A nanobody against an SCP2 domain-containing protein from Sulfolobaceae

Target sequence: MSLKDKLRELFESIDMKSLEDLPKKGLKIGINFGNDHITVFLDRSKTSIVENKLDNLDNEIITDEESLNQLLEGKVSLIDLIMQGKLYISGKLSNLLKLVNVFKAKSISLGFEGSSLYDVLKAVFEGICNKNEEILRQIRNFNATFQFSDFEGSVCCLIIDRGKFIVKDGKCEGKPTASISAEREVWNKIFNGEESVGTVAMNGEAKIEGNLIQAFKLKTIIDKIF

Starting nanobody (VHH) sequence: EVQLQASGGGLVQAGGSLRLSCAASGSFSKIISTAWYRQSPGKERELVAKSYEGSTEYADSVKGRFTISNDAAKNTVDLQMNSLKPEDTAVYYCNAVFIVRRGDRFVPEDVWGQGTQVTVSS

Here is the predicted structure of the unmutated complex.
């Protein structure tokens, strides 16, 4: 069975109920693998597939045939491929995260479900942001540390220094520029695009301490990815 | 291996228009950002216009007069310059970031084109 056939089976077999969380306009996702390309249209009522490269995609996944086959066979996760540099994603990651249950039902792992706060932030900032010249340009002269925690004992430190993101497991060394804490489930909602950081802060679901102006700058970067 | 070729510069009277074009060639998977910069004698190179995933950004001095646009079929990025002023006189450079395949990796590559002179006379 060709990779195009496997992708067609995957998307045509989607349970429409699992697409309830998609934007009303739907999603237009390109998958570029080797010399081939498909475009998938997903909305709350149906799916359709075109075996062509189209413009104005919400997301594009760029990889090779071997990596895509391993992903579809459940041998690697999406995060694994991103961290290895074998897969590039354009567009908001939250769009793909809304499809996590669809992929899990087909034994395809995105790698975010069950992952620690550290693992998610490392993939986002080191795996995606450090490969995004536009984002790196915005932080060229921005030096800060942000401590993230949940109420289940997870803590990690995001370091922005000399135009790059570094994520370390554990507390920041010294006083962070700002600290952000929230329930694990709140973090999951932010990462899958169900809630914004601003809404979470206004609702009291996250506590932000320290330099709020610099925390807001980090939020604008996060909003470009989620 | 990936290259950018800028063209379309020239001499124009104040109030006139020019269209700069920048063509990408070589082997690449995707253009993720495109930009036009300019440099006047004795000054540092400055951003004029940038396009990234459908979002555009312009220098304050050119907003409303310049438009950046992409043609995916031709792999070109153009800068339409209207209502030109003598202070727009500069060498204009196109820049783009590509995703290219290196072995089994996909990596970003920052590429610059050669400059094209734009001269706006009074």
């Amino acid at each position: 069975m060709s990779l195009k056939d496997k992708l067609r089976e995957l998307f045509e077999s989607i349970d429409m109920k699992s697409l309830e969380d998609l934007p009303k306009k739907g999603l237009k996702i390109g998958i570029n693998f080797g010399n081939d390309h498909i475009t998938v249209f997903l909305d709350r009522s149906k799916t359709s597939i075109v075996e062509n490269k189209l413009d104005n995609l919400d997301n594009e996944i760029i990889t090779d045939e071997e990596s895509l086959n391993q992903l579809l066979e459940g041998k690697v996760s999406l995060i694994d491929l991103i961290m290895q540099g074998k897969l590039y994603i354009s567009g908001k990651l939250s769009n793909l995260l809304k499809l996590v249950n669809v992929f899990k039902a087909k034994s395809i792992s995105l790698g975010f479900e069950g992952s620690s706060l550290y693992d998610v932030l490392k993939a986002v900032f080191e795996g995606i942001c450090n490969k995004n010249e536009e984002i790196l340009r915005q932080i060229r002269n921005f030096n800060a540390t942000f401590q993230f925690s949940d109420f289940e004992g997870s803590v990690c430190c995001l370091i922005i220094d000399r135009g790059k993101f570094i994520v370390k497991d554990g507390k920041c060394e010294g006083k962070p520029t700002a600290s952000i804490s929230a329930e694990r489930e709140v973090w999951n909602k932010i990462f899958n695009g169900e809630e914004s950081v601003g809404t979470v802060a206004m609702n009291g679901e996250a506590k932000i301490e320290g330099n709020l102006i610099q925390a807001f700058k980090l939020k604008t970067i996060i909003d470009k990815i989620f | 291996e990936v290259q950018l070729q800028a063209s379309g510069g020239g001499l124009v009277q104040a109030g006139g228009s020019l269209r700069l074009s920048c063509a990408a060639s070589g082997s690449f998977s995707k253009i993720i950002s495109t930009a036009w910069y300019r440099q006047s004698p004795g000054k540092e190179r400055e951003l004029v216009a940038k396009s990234y995933e459908g979002s555009t950004e312009y220098a304050d001095s050119v907003k409303g007069r310049f438009t950046i646009s992409n043609d995916a079929a031709k792999n070109t990025v153009d800068l339409q310059m209207n209502s030109l002023k003598p202070e727009d006189t500069a060498v204009y450079y196109c820049n783009a970031v590509f995703i290219v395949r290196r072995g089994d990796r996909f990596v970003p590559e920052d590429v610059w084109g050669q400059g094209t002179q734009v001269t706006v006379s009074s």

The site combines a patch of the target's β-strands, carrying E60, I62, T63 and Y88, with nearby loop residues such as D64, G85, K86 and G91. Alongside runs a polar, largely helical stretch containing K131, N132, E133, E134 and R137. In the starting model, the nanobody's CDR1 lies against the strands, CDR2 meets the polar stretch and G91, and CDR3 extends from K131 and E133 across Y88 and I62 to the loop at G85. Residues are numbered sequentially along each chain rather than by an antibody scheme.

All the structures and binding effects described here are computed, and none has been measured. Mutations are always in the nanobody, and each variant is compared with the baseline, meaning the best design up to that point.

1. I32E in CDR1 and R101I in CDR3 together make the modelled interaction much weaker. In the baseline, I32 rests against the target's Y88, and R101 forms a salt bridge with the target's D64. The variant cannot be placed reliably, so there are no new contacts to inspect. Putting a carboxylate beside an aromatic ring and removing the partner of D64 could both be costly, but their effects cannot be separated here. The starting design remains the baseline.

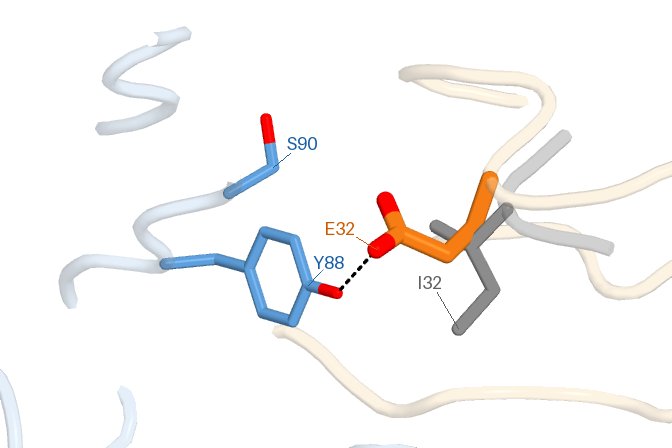
The I32E mutation near target Y88 and S90, with the old side chain in gray, the new one in orange and target residues in blue. These views use one predicted model apiece and draw its polar contacts as dashes; the text follows the consensus of the predictions, so the two can differ.

2. With V97M in CDR3, the modelled interaction is essentially unchanged. V97 sits against the target's E133, whereas the longer methionine only grazes it. The nanobody's K50 switches its salt bridge from target E134 to E133, and its E57 pairs with target R137. Its D110 is no longer close to the like-charged E133, but its E53 loses a hydrogen bond to the target's G91 backbone. These gains and losses appear to cancel, and V97 is kept.

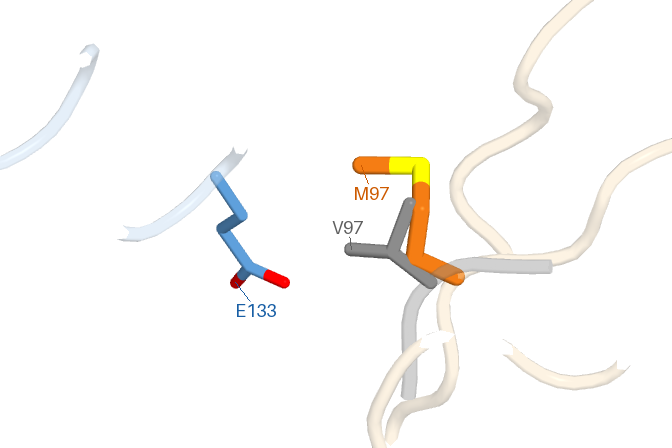
The V97M mutation beside target E133.

3. The CDR1 pair S29Q and I32Y leaves the nanobody far less likely to bind, by the model. S29 lies against the target's I62 and I32 against its Y88, and both replacements are larger. They may crowd the loop where it meets the strands, but the model settles on no trustworthy arrangement in which to check this. Neither mutation is carried forward.

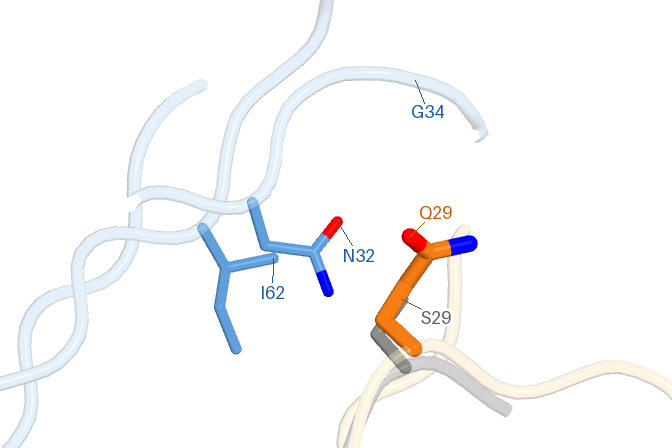
The S29Q mutation with target N32, G34 and I62.

4. Combining K30G in CDR1 with E53N in CDR2 strengthens the modelled interaction. K30 gives up a salt bridge to the target's E60 and contacts with I62 and S90, leaving a glycine that just brushes I62. The nanobody's N53 rests against target G91, where the glutamate made a backbone hydrogen bond.

Elsewhere, the nanobody's I32 gains contact with target S90, and its framework residue A72 meets target K53 and hydrogen-bonds through its backbone to D55. The nanobody's S29, Y52 and D104 lose their contacts with target I62, E134 and K86, respectively. The pattern suggests that the nanobody settles into a different seating, though this variant alone cannot say which mutation is responsible. Both enter the new baseline.

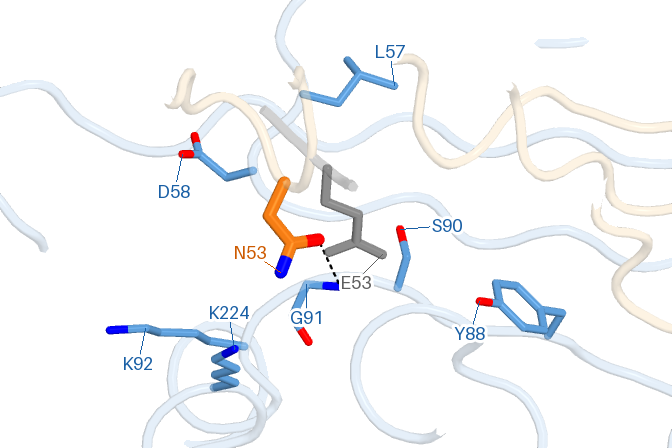
The E53N mutation among target residues including D58, Y88, S90, G91 and K224.

5. The modelled interaction weakens sharply when K50H in CDR2 is paired with I99G in CDR3. K50 forms a salt bridge with the target's E134, although it also sits near the like-charged R137, and I99 covers the target's I62 and Y88. Histidine is shorter than lysine and mostly neutral, while glycine has no side chain to cover a hydrophobic patch. Either loss might explain why no dependable complex emerges. The baseline is unchanged.

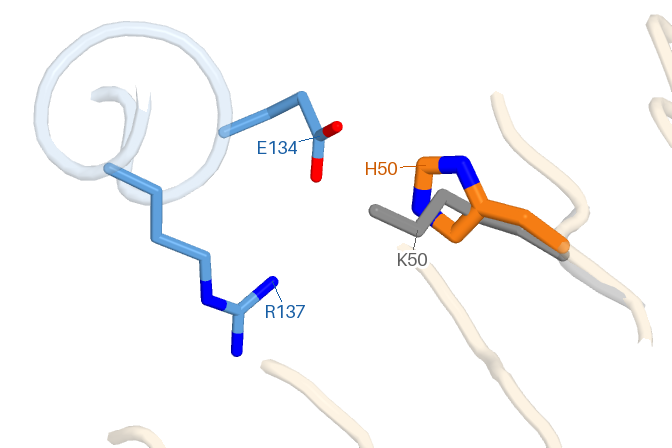
The K50H mutation near target E134 and R137, with the variant laid onto the earlier design's pose.

6. Y52H in CDR2 with I99L in CDR3 gives a design that is much less likely to bind, by the model. Y52 hydrogen-bonds to the target's N132, while the histidine makes only glancing contact with N132 and E134. L99 still lies against target I62 and Y88, but the nanobody's I32, F106 and P108 lose contact with target S90, I62 and K131, respectively. Leucine branches farther from the backbone than isoleucine and may disturb its neighbours, although the lost hydrogen bond could also contribute. Both mutations are dropped.

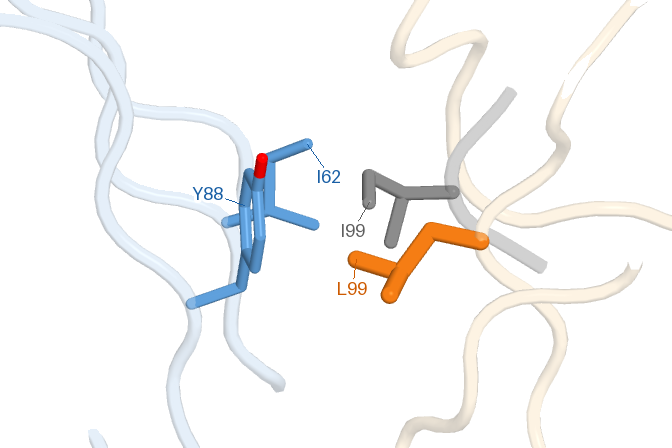
The I99L mutation beside target I62 and Y88.

7. G30K, which returns the original lysine to CDR1, weakens the modelled interaction. Where glycine scarcely meets the target's I62, lysine contacts both I62 and E60 and restores the salt bridge to E60. The bridge between nanobody D104 and target K86 returns as well. However, the nanobody's I32 loses contact with target S90, and its A72 no longer rests against target K53.

This reversal isolates position 30 and shows that the model prefers glycine when the nanobody carries N53. A plausible reading is that the seating glycine permits is worth more than the recovered salt bridges. G30 stays.

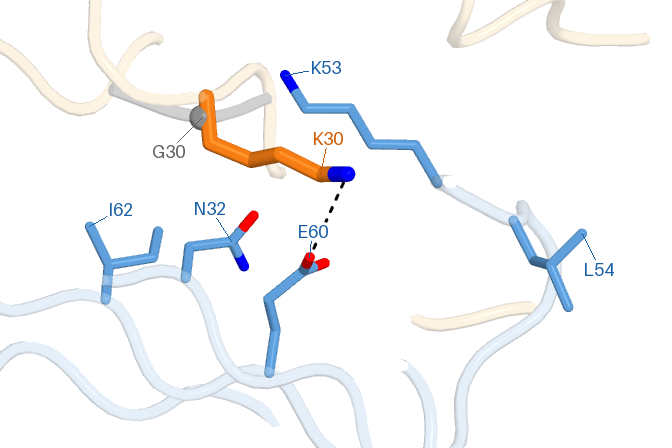
The G30K mutation with target N32, K53, L54, E60 and I62.

8. On its own, R101N in CDR3 makes the modelled interaction far weaker. The arginine lies against the target's D64 and forms a salt bridge with it, whereas the asparagine variant has no well-defined position on the target. Asparagine is both shorter and uncharged, so the cause could be lost reach, lost charge or both. The baseline keeps R101.

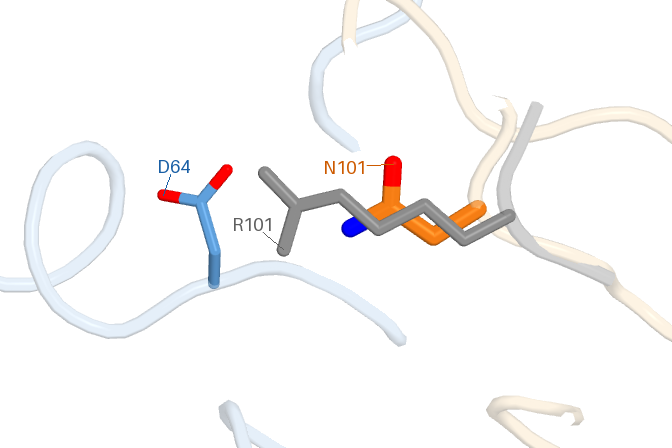
The R101N mutation near target D64.

9. I32Q in CDR1 makes the nanobody more likely to bind, by the model. Isoleucine offers only nonpolar contact with the target's Y88 and S90. Glutamine hydrogen-bonds to Y88 and to the backbone of target K131 and E133, and it lies against N132. Its amide can both donate and accept hydrogen bonds, which seems well suited to linking the strand patch with the polar stretch.

The surroundings change too. The nanobody's Y52 now nestles against target N132 and E134, its F106 gains a backbone hydrogen bond to K131, and its D110 is no longer close to the like-charged E133. Q32 joins G30 and N53 in the baseline.

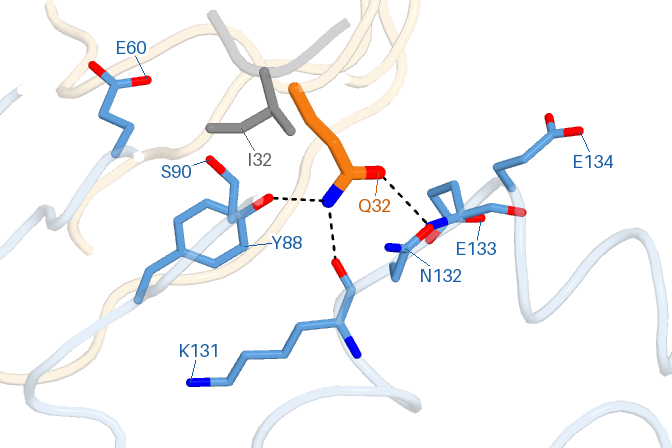
The I32Q mutation with target E60, Y88, S90 and K131 through E134.

10. Introducing D104Y and F106Y in CDR3 yields a weaker modelled interaction. D104 is only marginally in contact with the target's G85 and K86, and its replacement leans on K86. F106 lies against target I62, T63, D64 and K86, with backbone hydrogen bonds to G85 and K131. Y106 keeps most of this and adds hydrogen bonds to the T63 and D64 backbone, but loses the bond to K131. That loss, or the cost of burying a hydroxyl, may outweigh the additions, though D104Y could be responsible instead. Neither is adopted.

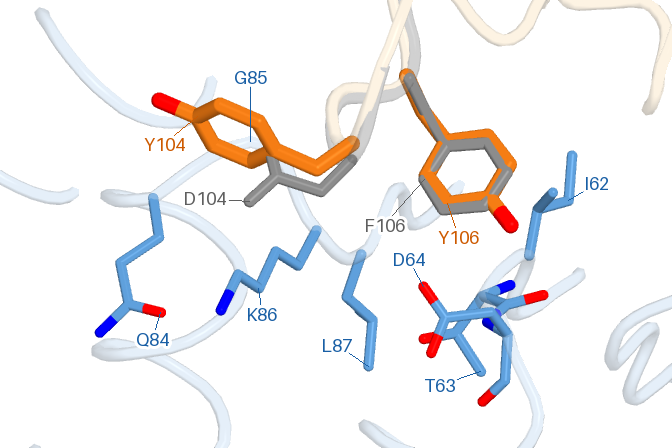
The F106Y and D104Y mutations near target I62 through D64 and Q84 through L87.

11. Shortening the CDR1 side chain with Q32N greatly weakens the modelled interaction. The asparagine keeps the hydrogen bond to the target's Y88, but loses the bonds to the K131 and E133 backbone and the contact with N132. The nanobody's Y52 also lies less closely against N132, and its F106 loses the backbone bond to K131. Since the amide is the same and only one methylene is missing, reach is the likely explanation. Q32 is retained.

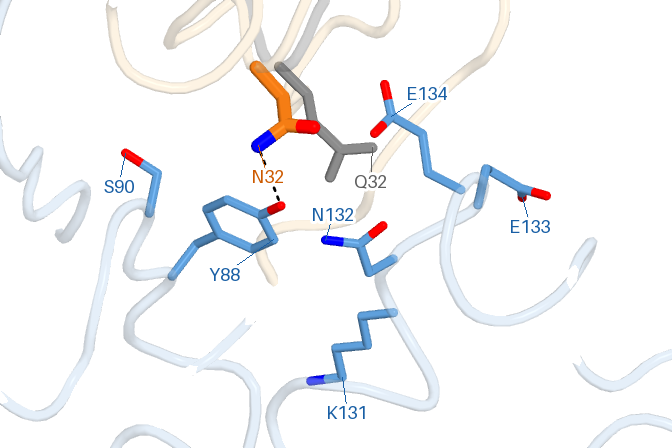
The Q32N mutation with target Y88, S90 and K131 through E134.

12. R101Y in CDR3 leaves the nanobody about as likely to bind, by the model. The salt bridge to the target's D64 disappears, but the tyrosine hydrogen-bonds to target K86, as does the backbone of the nanobody's D104. Positive charge is therefore dispensable here in the model. Set beside R101N, this suggests that the position needs a side chain long enough to find a polar partner. With no clear gain, R101 stays.

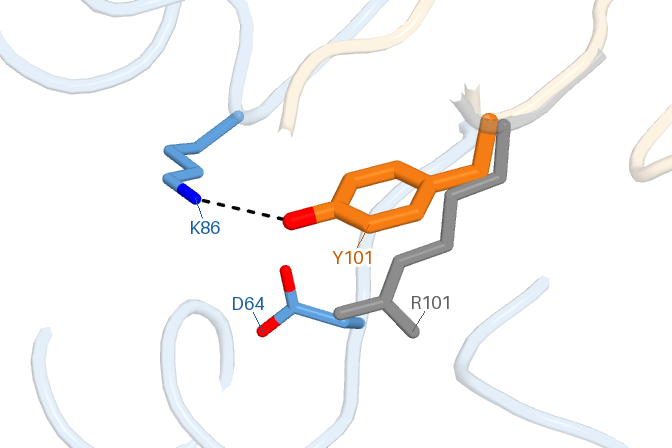
The R101Y mutation near target D64 and K86.

13. Tested alone, Y52H in CDR2 makes little difference to the modelled interaction. Tyrosine hydrogen-bonds to the target's N132 and contacts both N132 and E134. Histidine instead rests against E134 and hydrogen-bonds to it, while the nanobody's K50 loses its salt bridge to that same residue. This tolerance casts suspicion on I99L in variant 6, but the baseline has since acquired Q32, so the comparison is imperfect. Y52 remains.

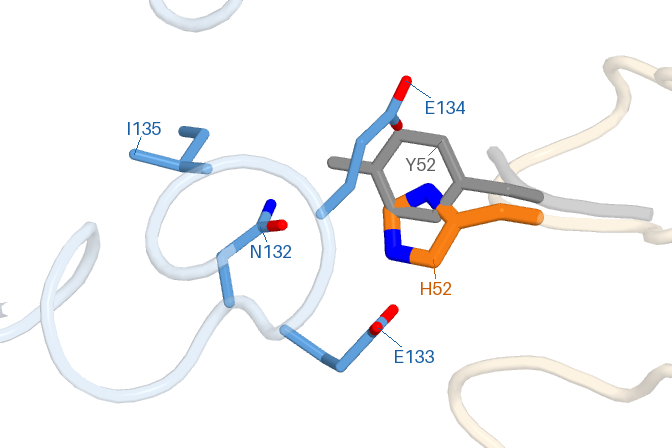
The Y52H mutation beside target N132, E133, E134 and I135.

14. With I99V and D104P together in CDR3, the modelled interaction gets weaker. Valine still meets the target's I62 and Y88, and proline, like the aspartate, only skims target G85 and K86. The contacts do not explain the decline. Valine may fill the space less completely, or proline may constrain the loop unfavorably. The baseline stands.

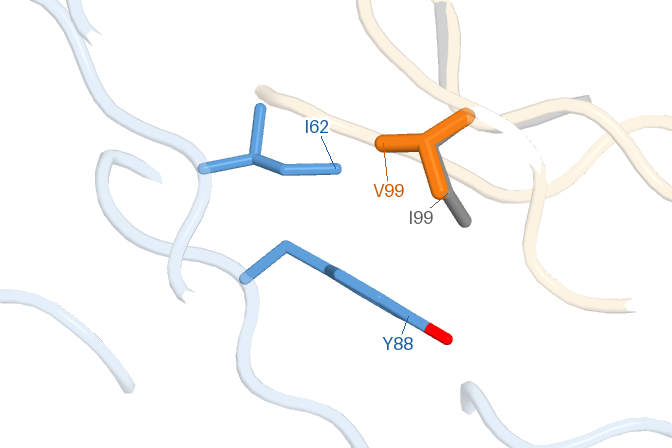
The I99V mutation beside target I62 and Y88.

15. Q32M in CDR1 plus F106L in CDR3 makes binding far less likely, by the model. Methionine has roughly the reach of glutamine but lacks the amide that bonds to the target's Y88, K131 and E133. Leucine removes the flat ring lying against target I62, T63, D64 and K86. No credible bound arrangement is found, and the two effects cannot be told apart. Neither mutation is kept.

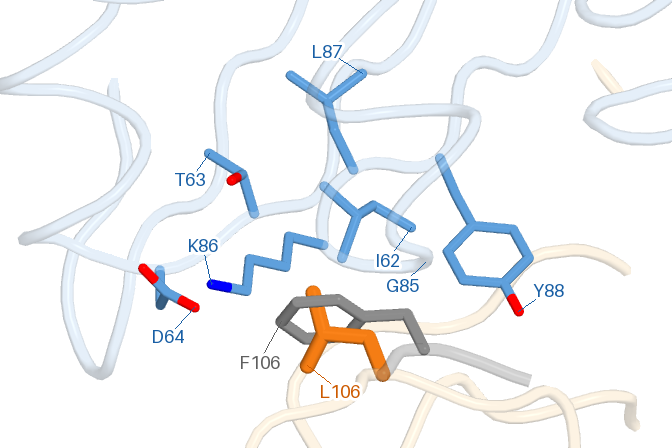
The F106L mutation with target I62 through D64 and G85 through Y88.

The best design overall is variant 9, which carries K30G, I32Q and E53N. Its modelled interaction is much stronger than that of the starting nanobody, although the predicted interface is only moderately confident.

Final nanobody sequence: EVQLQASGGGLVQAGGSLRLSCAASGSFSGIQSTAWYRQSPGKERELVAKSYNGSTEYADSVKGRFTISNDAAKNTVDLQMNSLKPEDTAVYYCNAVFIVRRGDRFVPEDVWGQGTQVTVSS

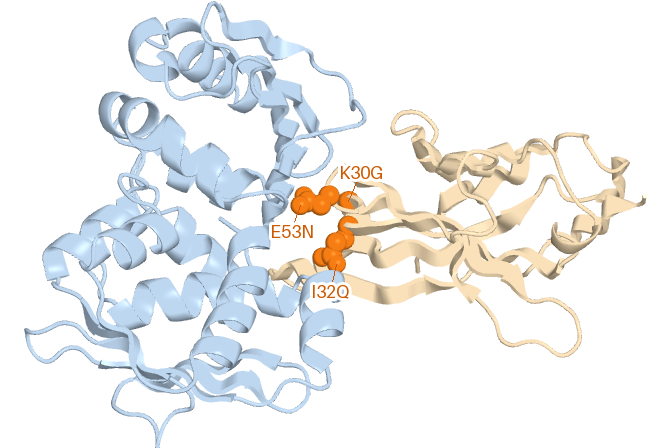
The final complex, with the target in pale blue, the nanobody in pale orange and the side chains that differ from the start as orange spheres.

The predictions favor a binder that joins the target's strand patch to its K131 to E134 stretch. The clearest preference is for glutamine at nanobody position 32, with an amide that reaches both Y88 and the backbone of that stretch. Glycine is preferred to lysine at position 30, even at the cost of salt bridges. The nanobody's N53 hydrogen-bonds to the target's G91 backbone in the final model, though its own benefit is not isolated.

In CDR3, the predictions favor keeping I99 against target I62 and Y88, and F106 against I62, T63, D64 and K86, with its backbone bonded to G85 and K131. Every variant altering either residue does worse, but each also carries another mutation. Position 101 appears to need a long side chain with a polar end, such as arginine or tyrosine. Position 52 accepts tyrosine or histidine alongside Q32, and position 97 accepts valine or methionine in the starting design.

The main things to avoid, by the model, are shortening nanobody positions 32 or 101 to asparagine and, more tentatively, enlarging positions 29 and 32 together or disturbing the hydrophobic CDR3 contacts. On this surface, an added salt bridge or hydrogen bond seems useful only if the rest of the nanobody stays well seated.